Nanobody variants against PTS glucose transporter subunit IIA

The target is PTS glucose transporter subunit IIA from Clostridioides.

Target sequence: MFKKLFSKNKNEEVKSNYIKGILQSPLTGKVLSITDVPDDAFSSKMLGDGIAIEPQEGVVSSPVDGEVIQVFLPSKHAICIKSEDGLEILIHIGLDTVKMNGDGFEVLVNAGDKVYCGQKLIRFNLEKIKKSVKSVITPIVITNSYDIDRVEILRTGDICIGEDLMKVYK

Starting nanobody, numbered sequentially along the chain: QVQLQESGGGLVQAGGSLRLSCAASGNVSEILTDGWYRQAPGKEREFVAGIIGDGTRYADSVKGRFTISRDNAKNTVYLQMNSLKPEDTAVYYCAAISRYTVQMYWGQGTQVTVSS

Computed backbone of the complex, before any changes:
């Protein structure tokens, strides 16, 4: 009782508006085509189809309801989420950010955790990343793209966390 | 570190077939996904085919003609190229992506030449 009152726990049931196949933006920033990412691993779609965001804020939120399949450790620069409808989504914060060895990243979840759309996953120091690597561009890719037909981009230009970003057609 | 070595390139007539191999060595458990790229003279390097887990992906220009596969026991990725066209002429590069760093490793390339 005391701990519950003192903590002001916000784990009361959170209403999720997740619509299967529609990914909400995990970042606030500027939308870019995946093919414009200056990194062959992403721009070639070898890791999957998707989109990229140039972040304006240092927060990554879950684009879906689902489960954390992987947190990249010790670098903390990327996370992989499996949606309730089976999409495997990699969010990779910046490019070459593995070189920072976790400096400037704070992971808020663990592998195996259930997550809801809009839940904060990673905080990062955007200014530190800008000074440390060549690009803050953050790819968001469907790594099991072999199970999907296509991706439709729902927003161009500026986007905020929680706005509809893309629709995945199976 | 991972090292990649392509083999199987050569000269082939249009309509023919060729099979490329890419043997991986070093820390092969690091590999998340494997793929093939190609670069024709005077053109940018382009994606051809990729494999991650049980899934495969192909460039539109090669769908239905090329098949990527992997032999995990041999740490080798194959590209079976059927119904070859002169426009498939290029240096073919094997590539792998690290599961730990999401960085690319490249092979040295193997020449494929398709004659009319």
């Amino acid at each position: 009782m005391f701990k519950k009152l003192f903590s002001k726990n916000k784990n009361e049931e959170v209403k999720s508006n997740y619509i299967k196949g529609i990914l909400q933006s995990p970042l606030t920033g500027k939308v870019l085509s995946i093919t414009d990412v200056p990194d062959d691993a992403f721009s070639s779609k070898m890791l999957g189809d998707g989109i990229a965001i140039e972040p304006q804020e240092g927060v990554v939120s879950s684009p879906v309801d689902g489960e954390v399949i992987q947190v990249f450790l010790p670098s903390k620069h990327a996370i992989c989420i499996k949606s309730e409808d089976g999409l495997e989504i990699l969010i990779h914060i910046g490019l070459d950010t593995v070189k920072m060895n976790g400096d400037g990243f704070e992971v808020l979840v663990n592998a195996g955790d259930k997550v809801y759309c809009g839940q904060k996953l990673i905080r990062f120091n955007l200014e530190k990343i800008k000074k440390s690597v060549k690009s803050v561009i953050t790819p968001i890719v469907i790594t099991n793209s072999y199970d999907i037909d296509r991706v439709e981009i729902l927003r161009t230009g500026d986007i905020c966390i929680g706005e509809d970003l893309m629709k995945v057609y199976k | 570190q991972v090292q990649l070595q392509e083999s199987g390139g050569g000269l082939v007539q249009a309509g023919g077939s060729l099979r490329l191999s890419c043997a991986a060595s070093g820390n092969v458990s690091e590999i998340l996904t494997d793929g093939w790229y190609r670069q024709a003279p005077g053109k940018e390097r382009e994606f051809v085919a990729g494999i991650i887990g049980d899934g495969t992906r192909y460039a539109d220009s090669v769908k239905g003609r090329f098949t990527i596969s992997r032999d995990n026991a041999k740490n080798t990725v194959y590209l079976q190229m059927n119904s070859l066209k002169p426009e498939d002429t290029a240096v073919y590069y094997c590539a792998a992506i690290s599961r730990y760093t999401v960085q690319m490793y490249w092979g040295q390339g193997t020449q494929v030449t398709v004659s009319s």

All structures and binding effects here are computed predictions rather than measurements.

If we swap in the G55→W + Y100→S + V102→L variant, does the binder hold onto the target any differently?

Result: Yes, it is predicted to hold on better, and it becomes the baseline. In CDR2, G55 only grazes target Y146, whereas tryptophan lies against S145 and Y146. In CDR3, serine gives up Y100's faint contacts with target H77 and V98, while leucine at 102 trades target F42 for F72 and L90, keeping H92. Framework R45 also gains a salt bridge to target D40. Added hydrophobic contact plausibly helps, but no mutation can take sole credit.

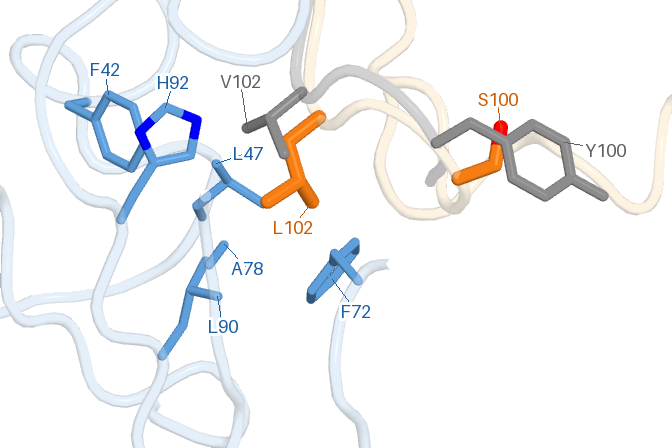
V102→L and Y100→S near target F72, L90 and H92, with old side chains gray, new ones orange and target residues blue. Each close-up shows one of several predicted models, with close polar atoms joined by dashes; the description keeps to bonds found in a majority of the models.

Is T33→I + W55→G + Q103→A likely to strengthen binding?

Result: No, it probably weakens it. Isoleucine at CDR1 position 33 reaches target L47 but lacks a hydroxyl for threonine's hydrogen bond to the target M46 backbone. Glycine gives up the tryptophan's packing, and alanine in CDR3 loses Q103's contact with target V98. Any of these losses could contribute.

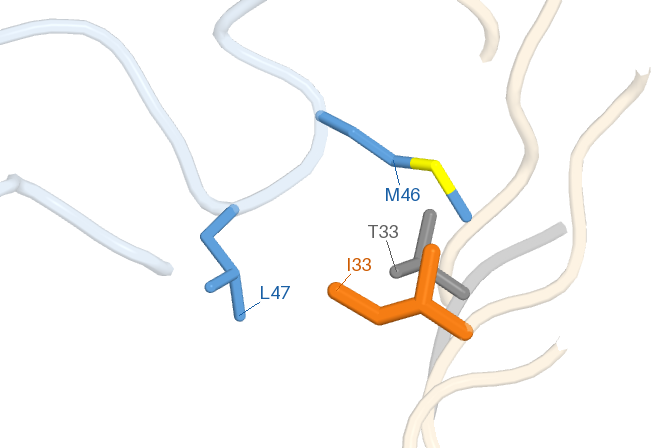
T33→I beside target M46 and L47.

How does I97→F + L102→F alter the way the binder recognises the target?

Result: Predicted recognition worsens. In CDR3, I97 touches target A41, M46 and L47, but phenylalanine keeps only L47. F102 adds target A78 to leucine's contacts, yet the binder's R45 loses its salt bridge. The rigid rings may fit these hydrophobic sites less well than branched chains do.

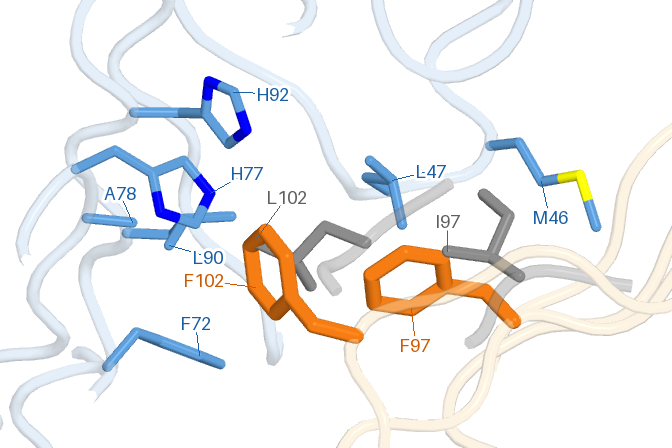
L102→F and I97→F among target M46, L47, F72, L90 and H92.

Does the binder hold on any differently with I97→L + R99→Q, both in CDR3?

Result: Yes, its modelled hold weakens. Leucine, although the same size as isoleucine, also loses target A41 and M46, suggesting that shape matters at 97. R99 only brushes target Q70 and F72, and glutamine brushes F72, but an effect of the lost charge cannot be excluded.

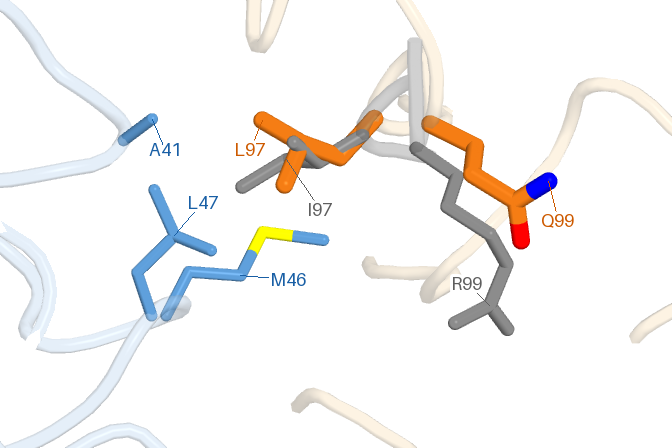
I97→L and R99→Q, shown with target A41, M46 and L47.

Is T101→I likely to strengthen binding?

Result: No, it is probably neutral, and the baseline stays. Both side chains at this CDR3 position rest against target V98, so extra hydrophobicity seems to offer little here.

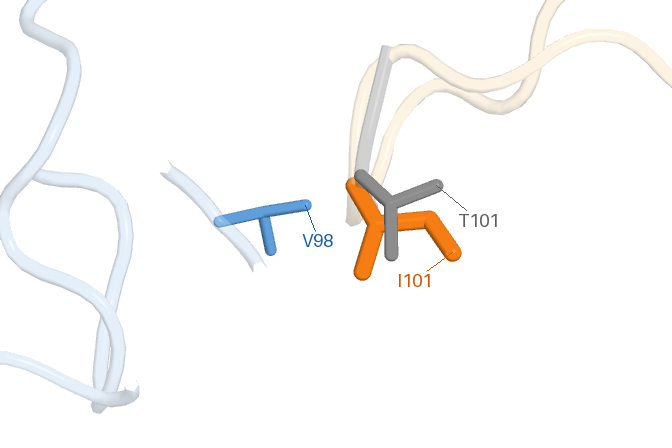
T101→I next to target V98.

How does L102→A alter recognition of the target?

Result: Predicted recognition worsens greatly, and the binder can no longer be placed reliably on the target. Leucine sits against target F72, L90 and H92, a patch that alanine's methyl group is presumably too short to fill. This lone mutation points to binder position 102 as an anchor.

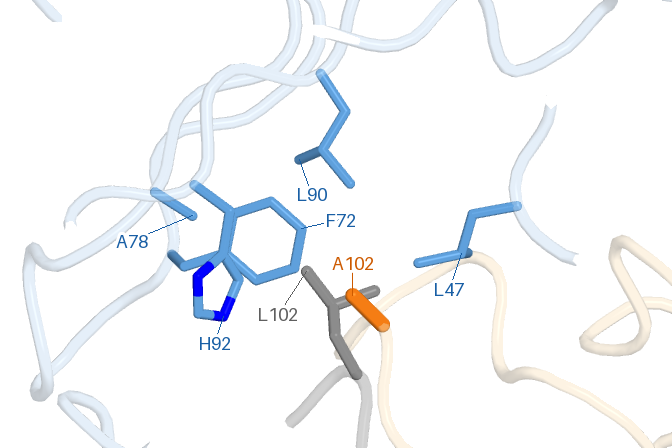
L102→A at the patch around target F72, L90 and H92.

If we swap in L32→Y + D34→S, both in CDR1, does the binder's hold change?

Result: Yes, it is predicted to hold on better, and this becomes the baseline. L32 merely skims target L47, whereas tyrosine lies against L47 and T143 and hydrogen-bonds to their backbones. Position 34 stays in faint contact with target M46. Tyrosine's ring and hydroxyl suit a loop offering both nonpolar surface and backbone partners, though removing a charge beside the methionine may also help.

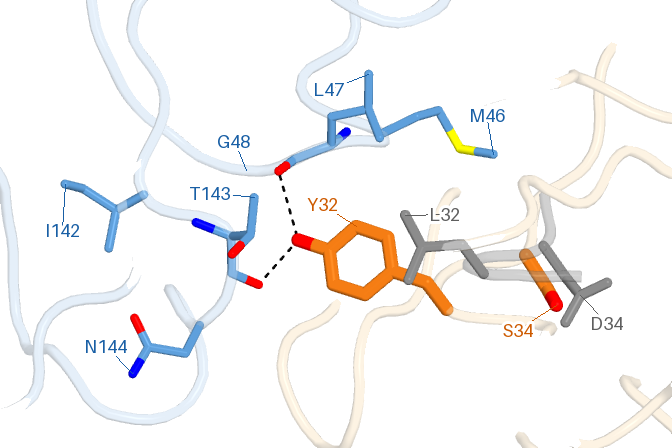
L32→Y and D34→S near target M46, L47 and T143.

Is G50→L + R99→N likely to strengthen binding?

Result: No, it probably weakens it greatly. Leucine at CDR2 position 50 presses against target M46, which glycine hardly reaches. However, the binder's F47 loses contact with M46, T33 loses its backbone hydrogen bond there, and Y32 leaves target T143. Asparagine, like R99, only grazes target Q70 and F72. Crowding around M46 is a plausible cause.

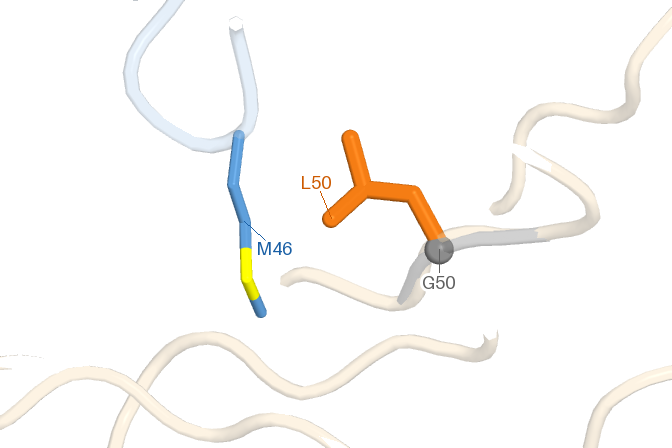
G50→L beside target M46, with the old binder overlaid on the new pose.

How does Y32→G + S34→D + G50→L alter recognition?

Result: Predicted recognition is much worse. Glycine removes the tyrosine's packing and hydrogen bonds, while aspartate returns a charge near target M46. L50 hardly touches M46 this time, yet the binder's T33 hydrogen bond and F47 contact disappear again. That recurrence casts suspicion on L50 without isolating it.

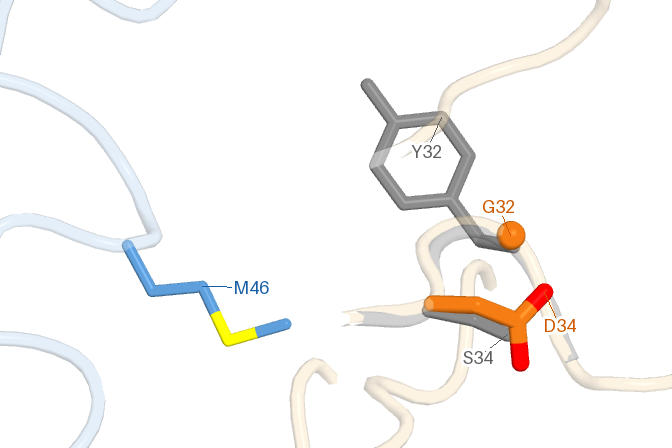
Y32→G and S34→D near target M46, with the old binder overlaid on the new pose.

Does the binder hold on any differently with S100→T + T101→S + L102→F in CDR3?

Result: Yes, its modelled hold is far weaker. In the current baseline, the backbone of S100 hydrogen-bonds to target Q70, and threonine loses that bond. S101 makes no lasting contact, where T101 brushes target F72. F102 adds target L47 and H92 to leucine's F72 and L90, so touching more residues need not mean a better design.

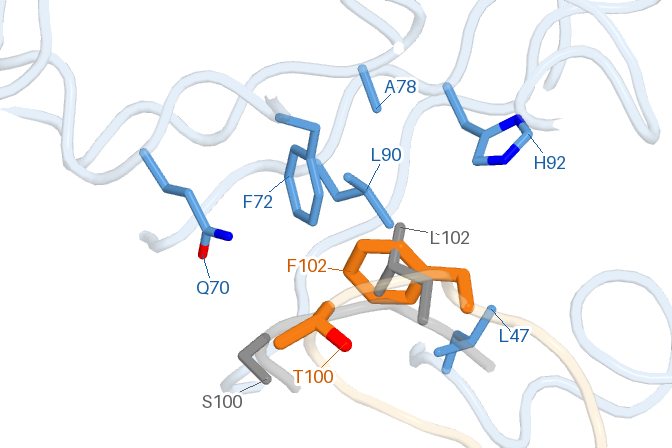
L102→F and S100→T near target Q70, F72, L90 and H92.

Is S98→N + S100→Y + L102→V likely to strengthen binding?

Result: No, it probably weakens it greatly. Neither residue at CDR3 position 98 engages the target consistently. Tyrosine at 100 loses the bond to target Q70, and valine shifts from target F72 and L90 to F42, L47 and H92. Both restore starting residues, which supports the earlier choice of S100 and L102 as a pair.

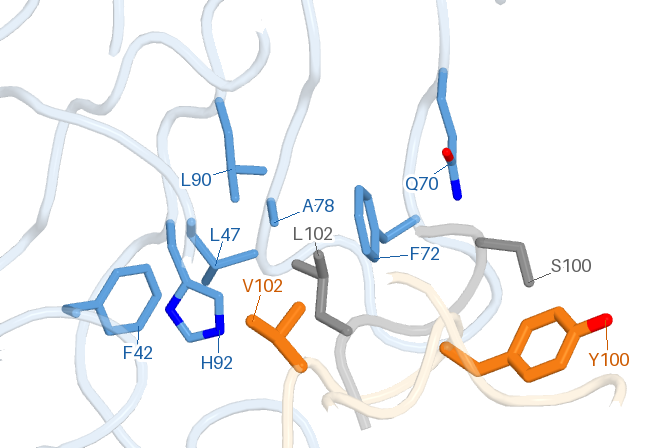
L102→V and S100→Y near target F42, Q70, F72, L90 and H92.

How does I52→R alter the way the binder recognises the target?

Result: Predicted recognition improves greatly, giving a new baseline. In CDR2, isoleucine lies against target L47 and Y146, whereas arginine hydrogen-bonds to the backbones of target M46 and T143. Its long chain and guanidinium donors seem well suited to reaching loop carbonyls. Framework Y37 and W106 also gain contact with target S44 and D40, respectively. The gain comes despite losses, including the binder's T33 hydrogen bond and Y32's packing against target T143.

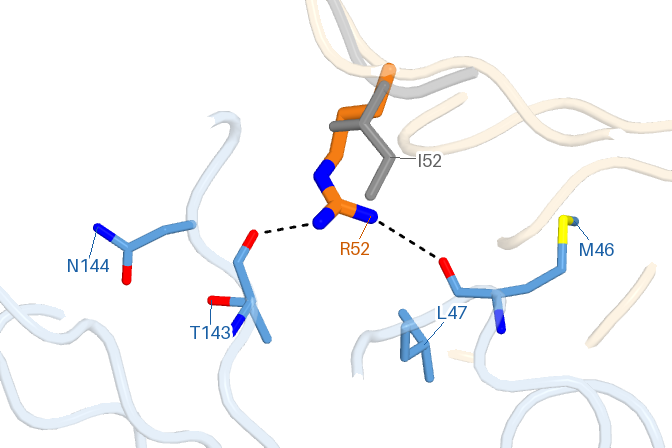
I52→R near target M46 and T143, with the old binder overlaid on the new pose.

If we swap in R52→A, does the binder hold on any differently?

Result: Yes, it is predicted to lose some of its hold. Alanine cannot form arginine's hydrogen bonds and makes no stable target contact. This suggests that arginine contributes through its own interactions, beyond simply removing isoleucine.

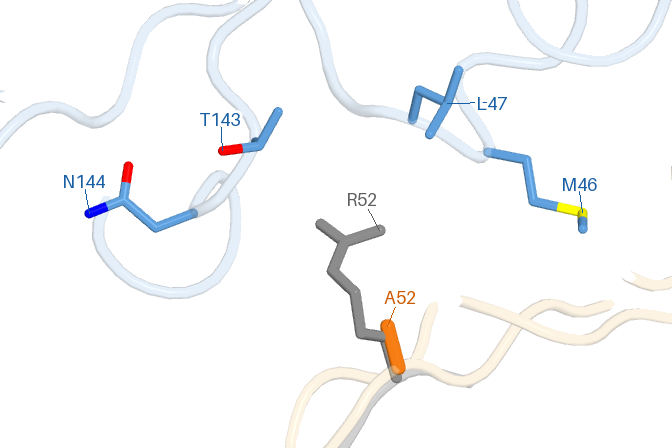
R52→A near target M46 and T143.

Is W55→G + L102→V likely to strengthen binding?

Result: No, it probably weakens it greatly. W55 now lies against target M46 and Y146, while glycine only skims Y146. Valine still reaches target F72, L90 and H92, though the shorter chain may fill the patch less fully. The visible loss is at 55, but the two effects cannot be separated.

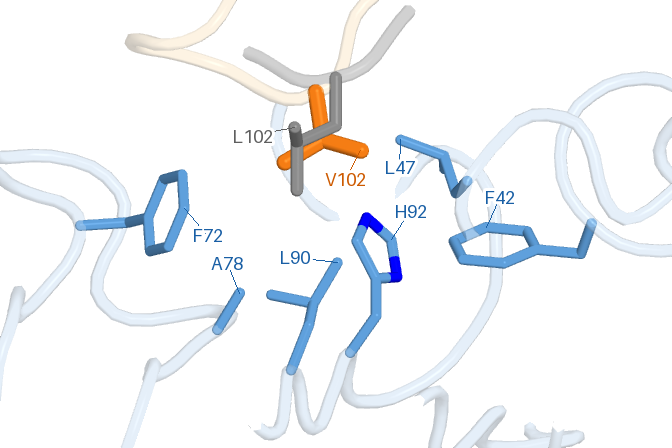
L102→V against target F72, L90 and H92.

How does T101→W + M104→Y in CDR3 alter recognition?

Result: Predicted recognition worsens greatly. Tryptophan retains only a faint version of threonine's contact with target V98. Tyrosine keeps methionine's contacts with target D40 and A41 and adds a hydrogen bond to the A41 backbone, but the binder's Y37 and W106 lose packing against target S44 and D40. The added bulk may disturb how the framework meets this helix.

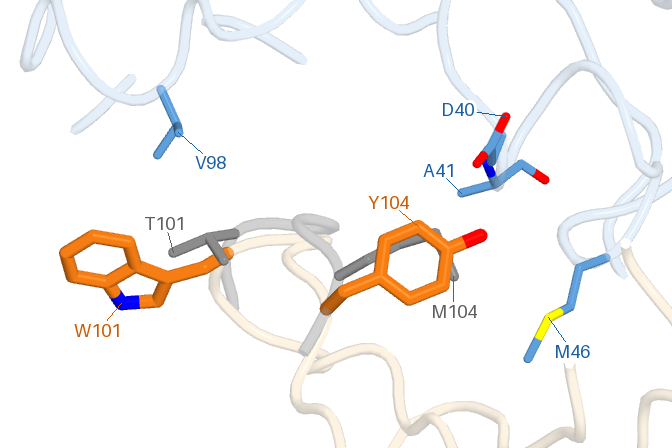
M104→Y and T101→W near target D40, A41 and V98.

Does the binder hold on any differently with T56→S + T101→S?

Result: Not really; the predicted hold is about the same, and the baseline stays. Neither residue at CDR2 position 56 makes lasting target contact, and serine at 101 still meets target V98. Both methyl groups appear dispensable.

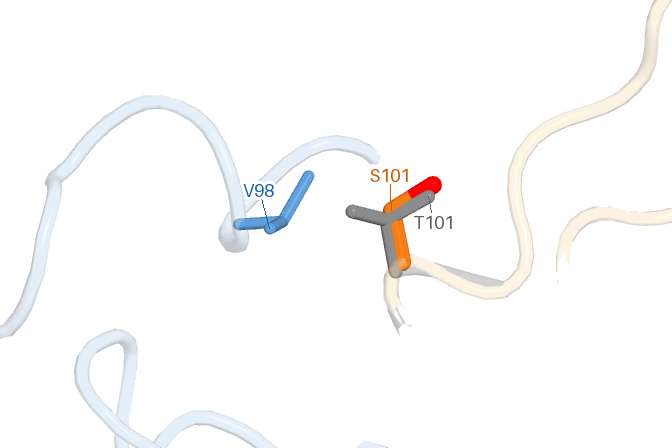
T101→S next to target V98.

The best design overall carries L32→Y + D34→S + I52→R + G55→W + Y100→S + V102→L. It is predicted to bind far better than the starting nanobody, with a confidently modelled interface.

Final sequence: QVQLQESGGGLVQAGGSLRLSCAASGNVSEIYTSGWYRQAPGKEREFVAGIRGDWTRYADSVKGRFTISRDNAKNTVYLQMNSLKPEDTAVYYCAAISRSTLQMYWGQGTQVTVSS

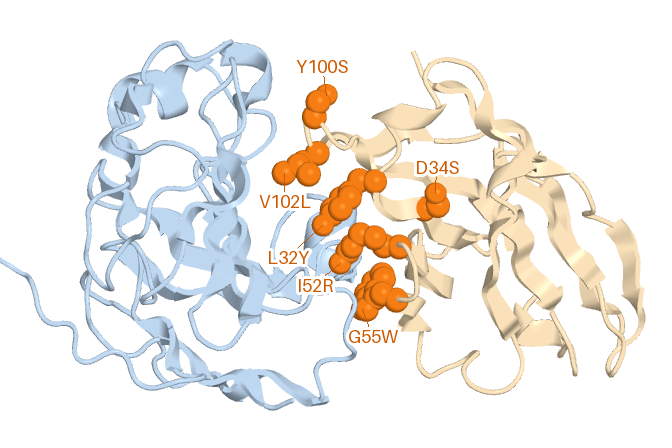
The whole final complex, with the target pale blue, the binder pale orange and side chains that differ from the start as orange spheres.

The predictions favor a binder that surrounds the target's M46–L47 loop and anchors CDR3 against target F72, L90 and H92. Leucine is the preferred anchor at binder position 102, with isoleucine at 97 to span target A41, M46 and L47. Arginine at 52, the clearest single gain, supplies hydrogen bonds to the target backbone. Aromatic residues at 32 and 55 and small serines at 34 and 100 are also favored, although each arrives alongside other mutations. On the target's D40–S44 helix, the models retain contacts from binder Y37, F47, M104 and W106, and the salt bridge from R45.

Binder position 101 tolerates serine, threonine or isoleucine. The predictions argue against alanine at 52 or 102 and, less certainly because the mutations come in groups, against valine or phenylalanine at 102, leucine or phenylalanine at 97, leucine in place of G50, and large aromatics at 101 and 104 together.